Mutating a minibinder against a DUF3253 domain-containing protein

The target was a DUF3253 domain-containing protein from Hyphomicrobiales.

Target sequence: MTSNQSHDPAALRAAILDLLAQKPEGKSISPTEAARSIAGPDEQQWSRLMKPLRAVAIEMAKAGELQILRKNKPANPSDFRGVYRLALPPNDANGSGAS

Starting binder sequence: PSLVDRLVDLYRRRNPGASRERVEAFRRFADYPMAPFEGEFMPEEELREDSEQLAEFFEDYMESLQ

Computed backbone of the complex, before any changes:
Amino acid sequence: MTSNQSHDPAALRAAILDLLAQKPEGKSISPTEAARSIAGPDEQQWSRLMKPLRAVAIEMAKAGELQILRKNKPANPSDFRGVYRLALPPNDANGSGAS
Amino acid sequence: PSLVDRLVDLYRRRNPGASRERVEAFRRFADYPMAPFEGEFMPEEELREDSEQLAEFFEDYMESLQ
């Protein structure tokens, strides 16, 4: 029996939130760390999650459920490239130091 | 040279003792976040900063394989 639930956006979203909740407050995770946690240590398995995980993370950031960070600063989820991290949004508006 | 080629070059310069196997693993690891942006220009300073962050992720990843 083969399962094709590994690309389910709702499952990816839930896994991202679980991982972020396990981190100390204010800490971030890498997308590879998230993918590997979901799919296990086999590179061929977790690498297949990298694209759908990025898409889910973008939707979550637009909905205010997480922040996409580049160089430890919030990035525009609609317009970013390169290496990024994921973090829970701050509860307090003064926490980020944004303008 | 591609974004991944430039990242691999920066990695090798920062890690001159890294084995060929480790460098090749880094190349595959770097390709996953950069592939959607192949053909885009990235300034050297931006790439250097991404290279530093990516190398940190790669070391964590490689330790988790042990």
């Amino acid at each position: 029996m083969t399962s094709n639930q590994s690309h389910d956006p709702a499952a990816l979203r839930a896994a991202i939130l679980d991982l972020l909740a396990q981190k100390p407050e204010g800490k971030s995770i890498s997308p590879t760390e998230a993918a590997r946690s979901i799919a296990g240590p086999d590179e061929q398995q977790w690498s297949r999650l990298m694209k759908p995980l990025r898409a889910v993370a973008i939707e979550m950031a637009k909905a205010g459920e997480l922040q996409i960070l580049r160089k430890n600063k919030p990035a525009n989820p609609s317009d970013f490239r390169g290496v990024y991290r994921l973090a829970l949004p701050p509860n307090d508006a003064n926490g980020s130091g944004a303008s | 040279p591609s974004l991944v080629d430039r990242l691999v070059d920066l990695y090798r310069r920062r890690n001159p003792g890294a084995s060929r196997e480790r460098v090749e693993a880094f190349r595959r690891f770097a390709d996953y976040p950069m592939a959607p942006f192949e053909g885009e220009f990235m300034p050297e300073e931006e790439l250097r900063e991404d290279s530093e962050q990516l190398a940190e992720f790669f070391e964590d990843y490689m330790e988790s394989l042990q």

All structures and outcomes here were predicted by computation rather than measured, and real binding may differ.

1. The first step made P33F in the binder's helix 2, and the design was predicted to bind better. Proline had only grazed the target's G82, whereas phenylalanine reached target residues P31, M50 and V83. Covering this nonpolar patch with a ring probably outweighed the loss of a hydrogen bond from the binder's D50 to the backbone of V83. The mutant became the running best.

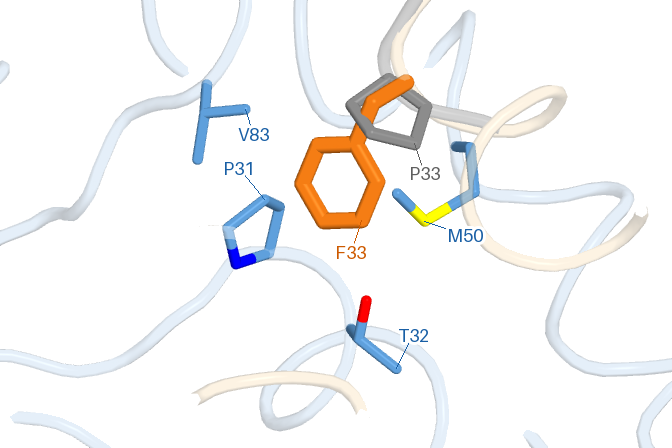
P33F is shown with the old side chain in gray, the new one in orange and target residues P31, T32, M50 and V83 in blue. Here and below, any dashes link polar atoms that lie close in one sampled model; the text follows the consensus of the predictions, so the two can differ.

2. With M42F, in the loop between binder helices 2 and 3, computed binding stayed about the same. Methionine and phenylalanine both lay against the target's R81. Either a flexible nonpolar chain or a ring can rest along an arginine, which may be why the exchange mattered little. The running best kept M42.

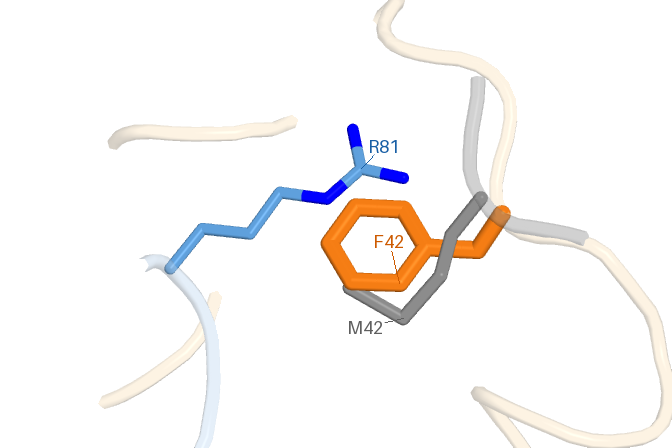
M42F is shown beside the target's R81.

3. The mutation E40Q, in the same loop, left the modelled interaction essentially unchanged. Glutamate had formed a salt bridge with the target's R81, and the neutral glutamine hydrogen-bonded to it instead. A polar partner seemed sufficient here, even without the charge. The mutation was not carried forward.

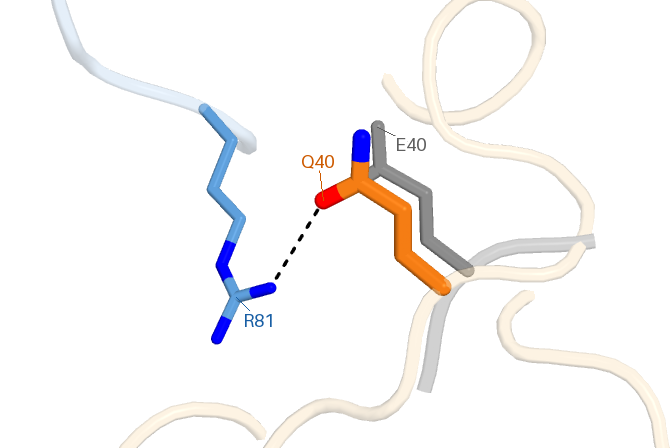
E40Q is drawn with the target's R81.

4. This step combined E49R and Y61S in binder helix 3, and computed binding went down. E49 had made a salt bridge with the target's K71, but arginine, which shares the lysine's charge, found no lasting contact. Y61 had leaned on target residues R36 and W46 and hydrogen-bonded to E43. Serine still touched W46, met the target's T32 with a hydrogen bond, and made a backbone hydrogen bond to R36. The binder also shifted, and its Y32 left E43 and W46 while gaining contacts with the target's K51 and the M50 backbone. The charge reversal, the missing ring or both could have been responsible, and neither mutation was kept.

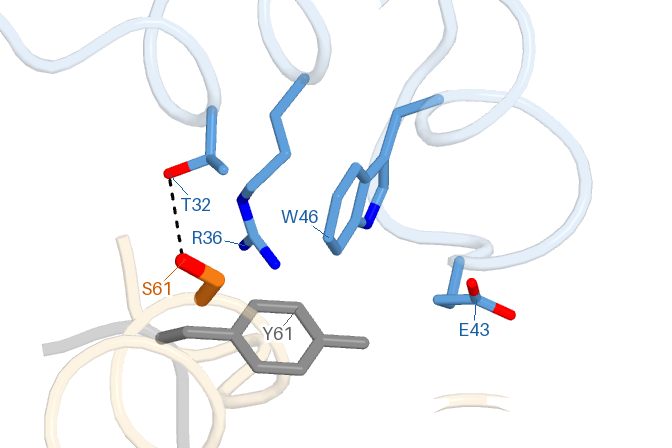
Y61S is shown among target residues T32, R36, E43 and W46.

5. After F41E in the binder's loop, the design was predicted to bind about as well as the running best. Both residues made a backbone hydrogen bond to the target's R81. A main-chain contact need not depend on the side chain, which probably explains why so different a residue was tolerated. F41 stayed.

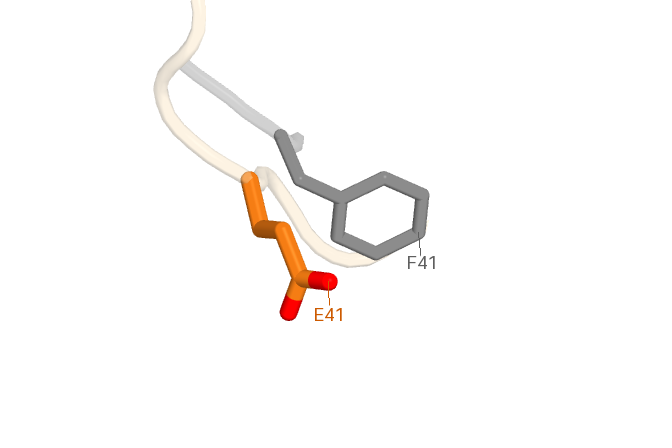
F41E is shown with no target residue near enough to be drawn.

6. The loop mutations F41W and M42Y together made no appreciable difference to computed binding. Tryptophan kept the backbone hydrogen bond to the target's R81, and tyrosine rested against that arginine as methionine had. The binder's D50 regained its hydrogen bond to the backbone of target V83, without evident benefit. The larger side chains found no new partners, and the pair was set aside.

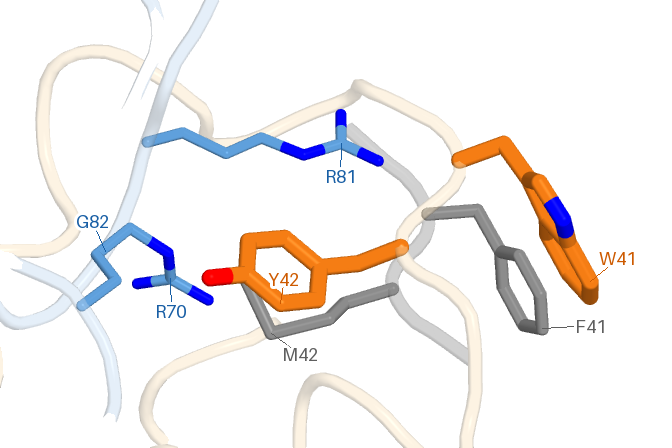
M42Y and F41W appear with target residues R70, R81 and G82.

7. Next came S64D, near the end of binder helix 3, and the modelled interaction held level. A hydrogen bond to the target's R36 became a salt bridge, and the binder's F33 picked up contact with the target's T32. Water competes strongly for charged groups, which may have cancelled the advantage of the ion pair. The running best retained serine.

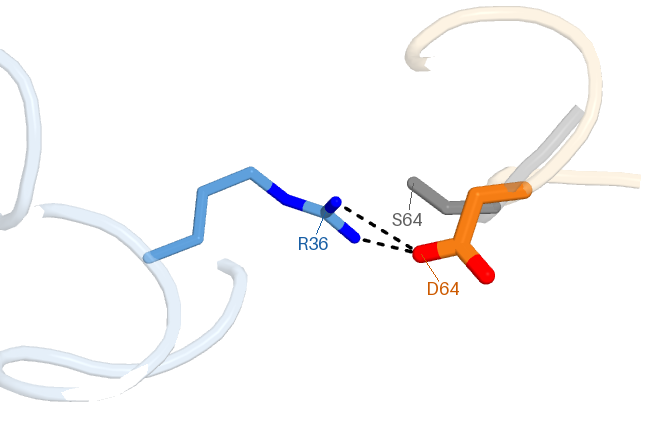
S64D is shown next to the target's R36.

8. With F57I in binder helix 3, the modelled interaction got much stronger. Phenylalanine had touched target residues S30, V83 and R85, while the smaller isoleucine touched only S30. Elsewhere, however, the binder's F33 gained contact with the target's G82 and Y84, and binder D50 recovered its hydrogen bond to the V83 backbone. The bulky ring may have kept neighbouring residues from settling against the target. The D50 bond alone was an unlikely explanation, since it had also returned in step 6. This design, carrying P33F and F57I, became the running best.

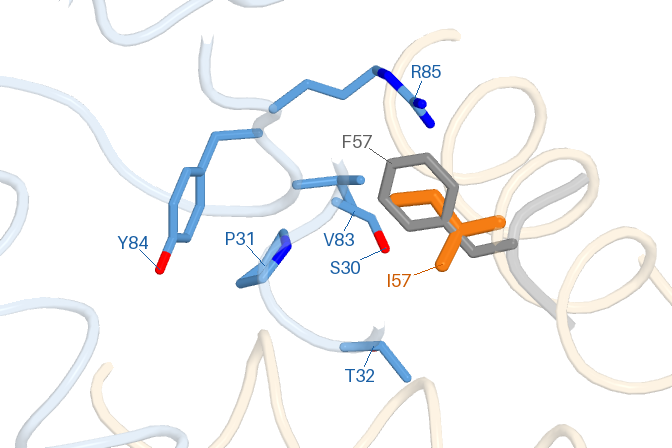
F57I is drawn with target residues S30, P31, T32, V83, Y84 and R85.

9. The mutation F33N, in binder helix 2, gave a design predicted to bind worse. The ring had been nestled among target residues P31, M50, G82, V83 and Y84, and asparagine offered only a hydrogen bond to the target's T32. The binder's Y32 also lost touch with M50, and its E40 and Q53 lost polar bonds to the target. New contacts from binder residues P36, F37 and D50 did not compensate. Together with step 1, this suggested that the patch favored a large nonpolar group, and F33 was retained.

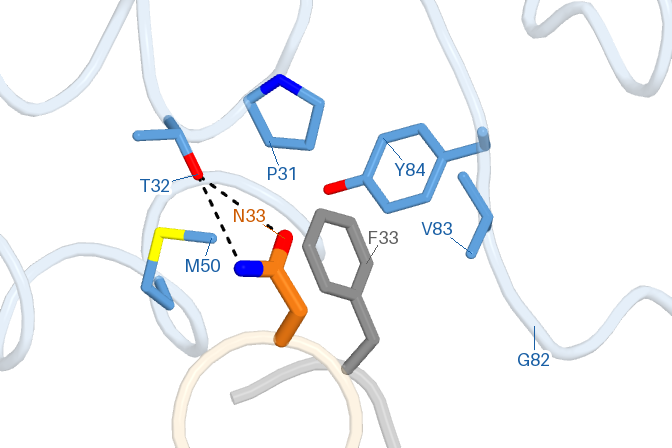
F33N is shown amid target residues P31, T32, M50, G82, V83 and Y84.

10. When F41Y was made in the loop, computed binding hardly moved. The backbone hydrogen bond to the target's R81 persisted, as it had with glutamate and tryptophan, and the added hydroxyl found no target partner. The running best was unchanged.

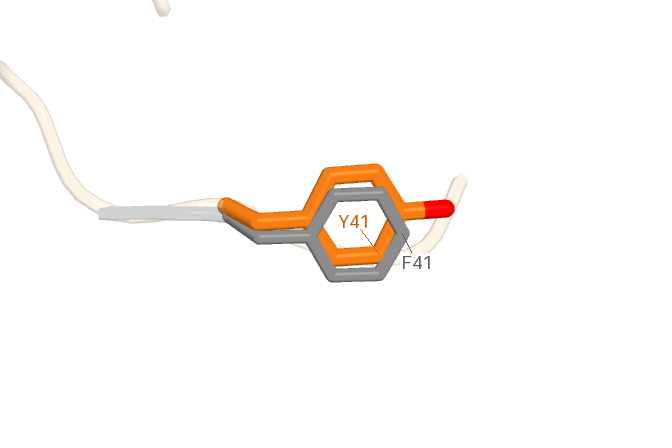
F41Y appears without target residues, as none lies close enough to be drawn.

11. This step paired M42F in the loop with S51A in helix 3, and computed binding went up. Phenylalanine lay against the target's R81 just as methionine had, and neither serine nor alanine at binder position 51 made a persistent target contact. The binder's F33 lost contact with the target's G82, so the contacts did not explain the gain. Alanine favors helices more than serine does and might have steadied helix 3. M42F alone had been neutral in step 2, but that was before F57I, so the credit could not be assigned to either mutation. Both entered the running best.

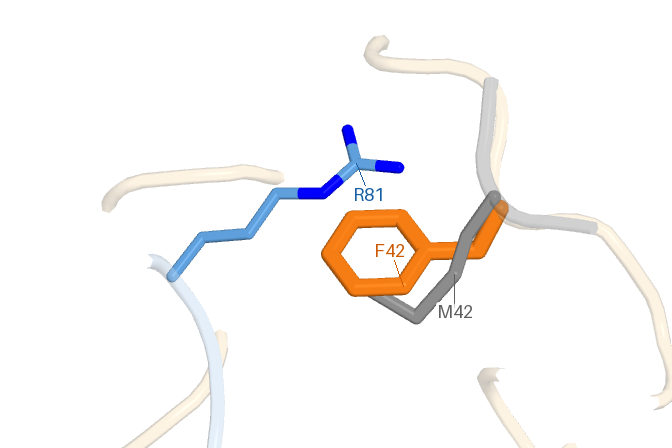
M42F is drawn alongside the target's R81.

12. The loop mutation F41H left the modelled interaction about as strong as before. Histidine made the same backbone hydrogen bond to the target's R81 as every other residue tried there, supporting the idea that this position worked through its main chain. It was not adopted.

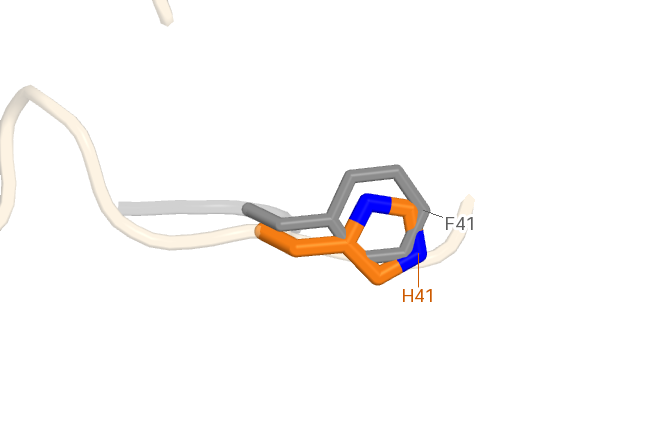
F41H is shown with no target residue within drawing distance.

13. With M34T in binder helix 2, the modelled interaction got weaker. Methionine had rested against the target's G82, whereas threonine made no stable contact with the target. Glycine has no side chain to extend toward a partner, so the short, branched threonine probably could not span the gap that methionine had. M34 remained.

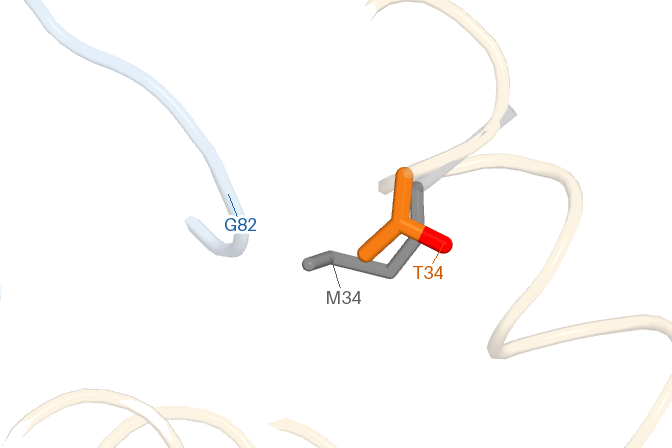
M34T is shown with the target's G82.

14. After Q53Y in binder helix 3, the design was predicted to bind far worse. Glutamine had touched target residues K71 and V83 and hydrogen-bonded to the K71 backbone. Tyrosine kept all of this and also reached the target's R70, Y84 and R85, while the binder's I57 gained contact with R85. The contacts alone did not account for the drop. One possibility was crowding, as suspected for the ring at nearby binder position 57: touching more of the target need not mean fitting it better. The running best kept Q53.

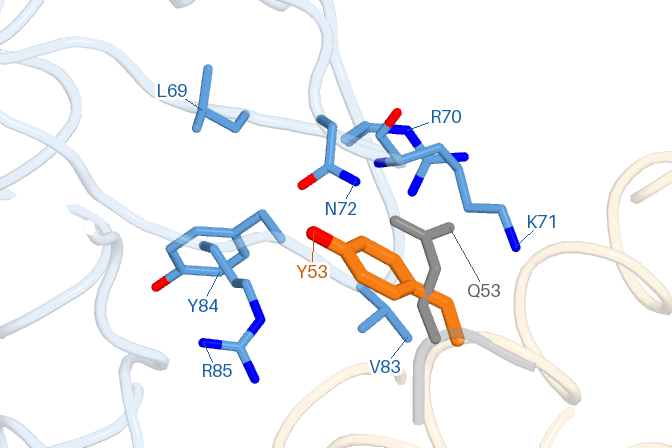
Q53Y appears with target residues L69, R70, K71, N72, V83, Y84 and R85.

15. Y32Q was made in binder helix 2, and computed binding fell sharply. Glutamine stayed against target residues W46, S47 and M50, but lost the tyrosine's contact and hydrogen bond with the target's E43. The neighbouring binder residue F33 also lost touch with the target's T32. Tyrosine probably suited this site because it laid a broad ring against the target helix while its hydroxyl reached the glutamate. The mutation was discarded.

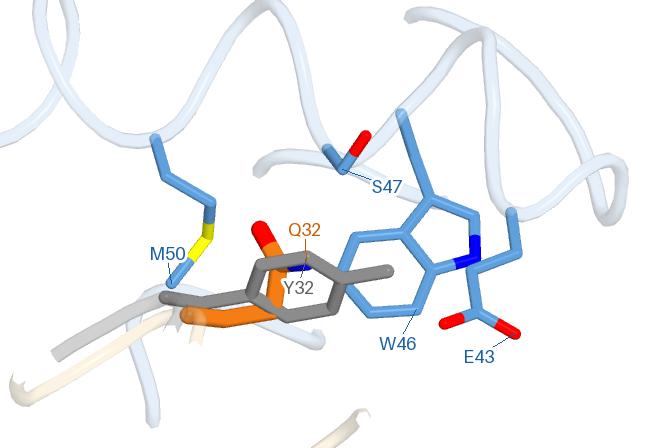
Y32Q is drawn with target residues E43, W46, S47 and M50.

16. E49W and Y61R were introduced together in binder helix 3, and the modelled interaction became much weaker. Tryptophan lay against the target's R70 and K71 but could not replace the salt bridge to K71. Arginine at position 61 lost contact with the target's W46 and remained beside the target's R36, where like charges may have repelled. The binder's Q53 also let go of K71, and its S64 lost the hydrogen bond to R36. As in step 4, the effects of the two positions could not be separated, and neither mutation was kept.

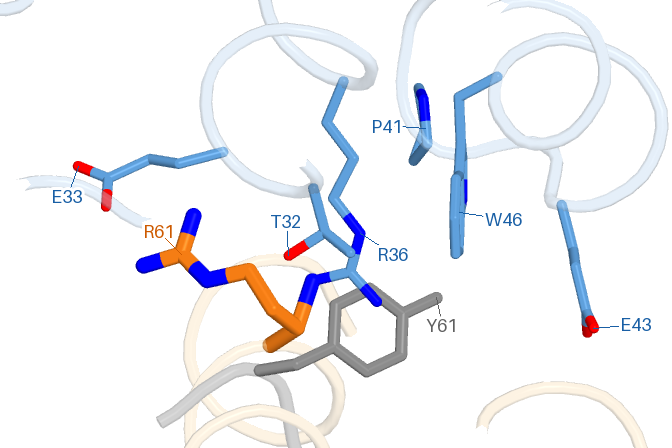
Y61R is shown with target residues T32, E33, R36, P41, E43 and W46.

The best design overall came from step 11 and carried P33F, M42F, S51A and F57I. It was predicted to bind far better than the starting design, and its interface was modelled with confidence.

Final binder sequence: PSLVDRLVDLYRRRNPGASRERVEAFRRFADYFMAPFEGEFFPEEELREDAEQLAEIFEDYMESLQ

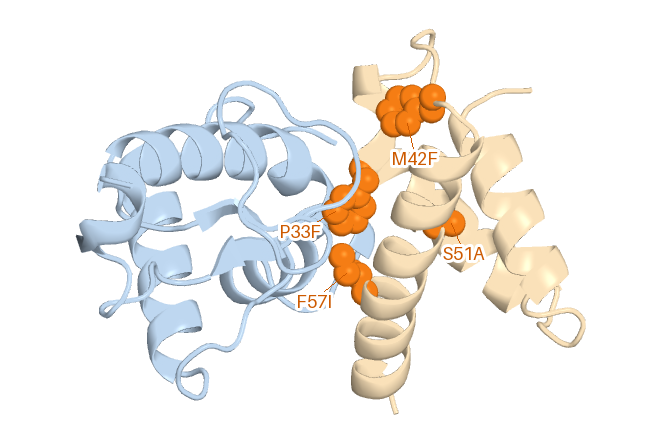
The whole final complex is shown with the target in pale blue, the binder in pale orange and the side chains that differ from the start as orange spheres.

Against this target, the predictions favored large side chains on binder helix 2: tyrosine at 32 for the target's E43, W46, S47 and M50, phenylalanine at 33 for the nonpolar patch around target P31, M50 and V83, and methionine at 34 to reach target G82. Smaller polar replacements lowered computed binding at each position.

On binder helix 3, the predictions favored moderate size near the target's V83 to R85, with glutamine at 53 and isoleucine at 57 preferred to the aromatic rings tried there. The best design also kept its acidic E49 and D50 opposite the target's K71 and R70, and its Y61 against the target's R36 and W46. Replacing E49 and Y61 together was disfavored, although neither was tested alone. Alanine at 51 was favored in combination with phenylalanine at 42.

The binder's loop, facing the target's R81, was more permissive, accepting glutamate or glutamine at 40, every side chain tried at 41, and methionine or an aromatic residue at 42. The changes to avoid, by these predictions, were trimming the anchors on helix 2, putting rings at 53 or 57, and giving up both the acid at 49 and the ring at 61.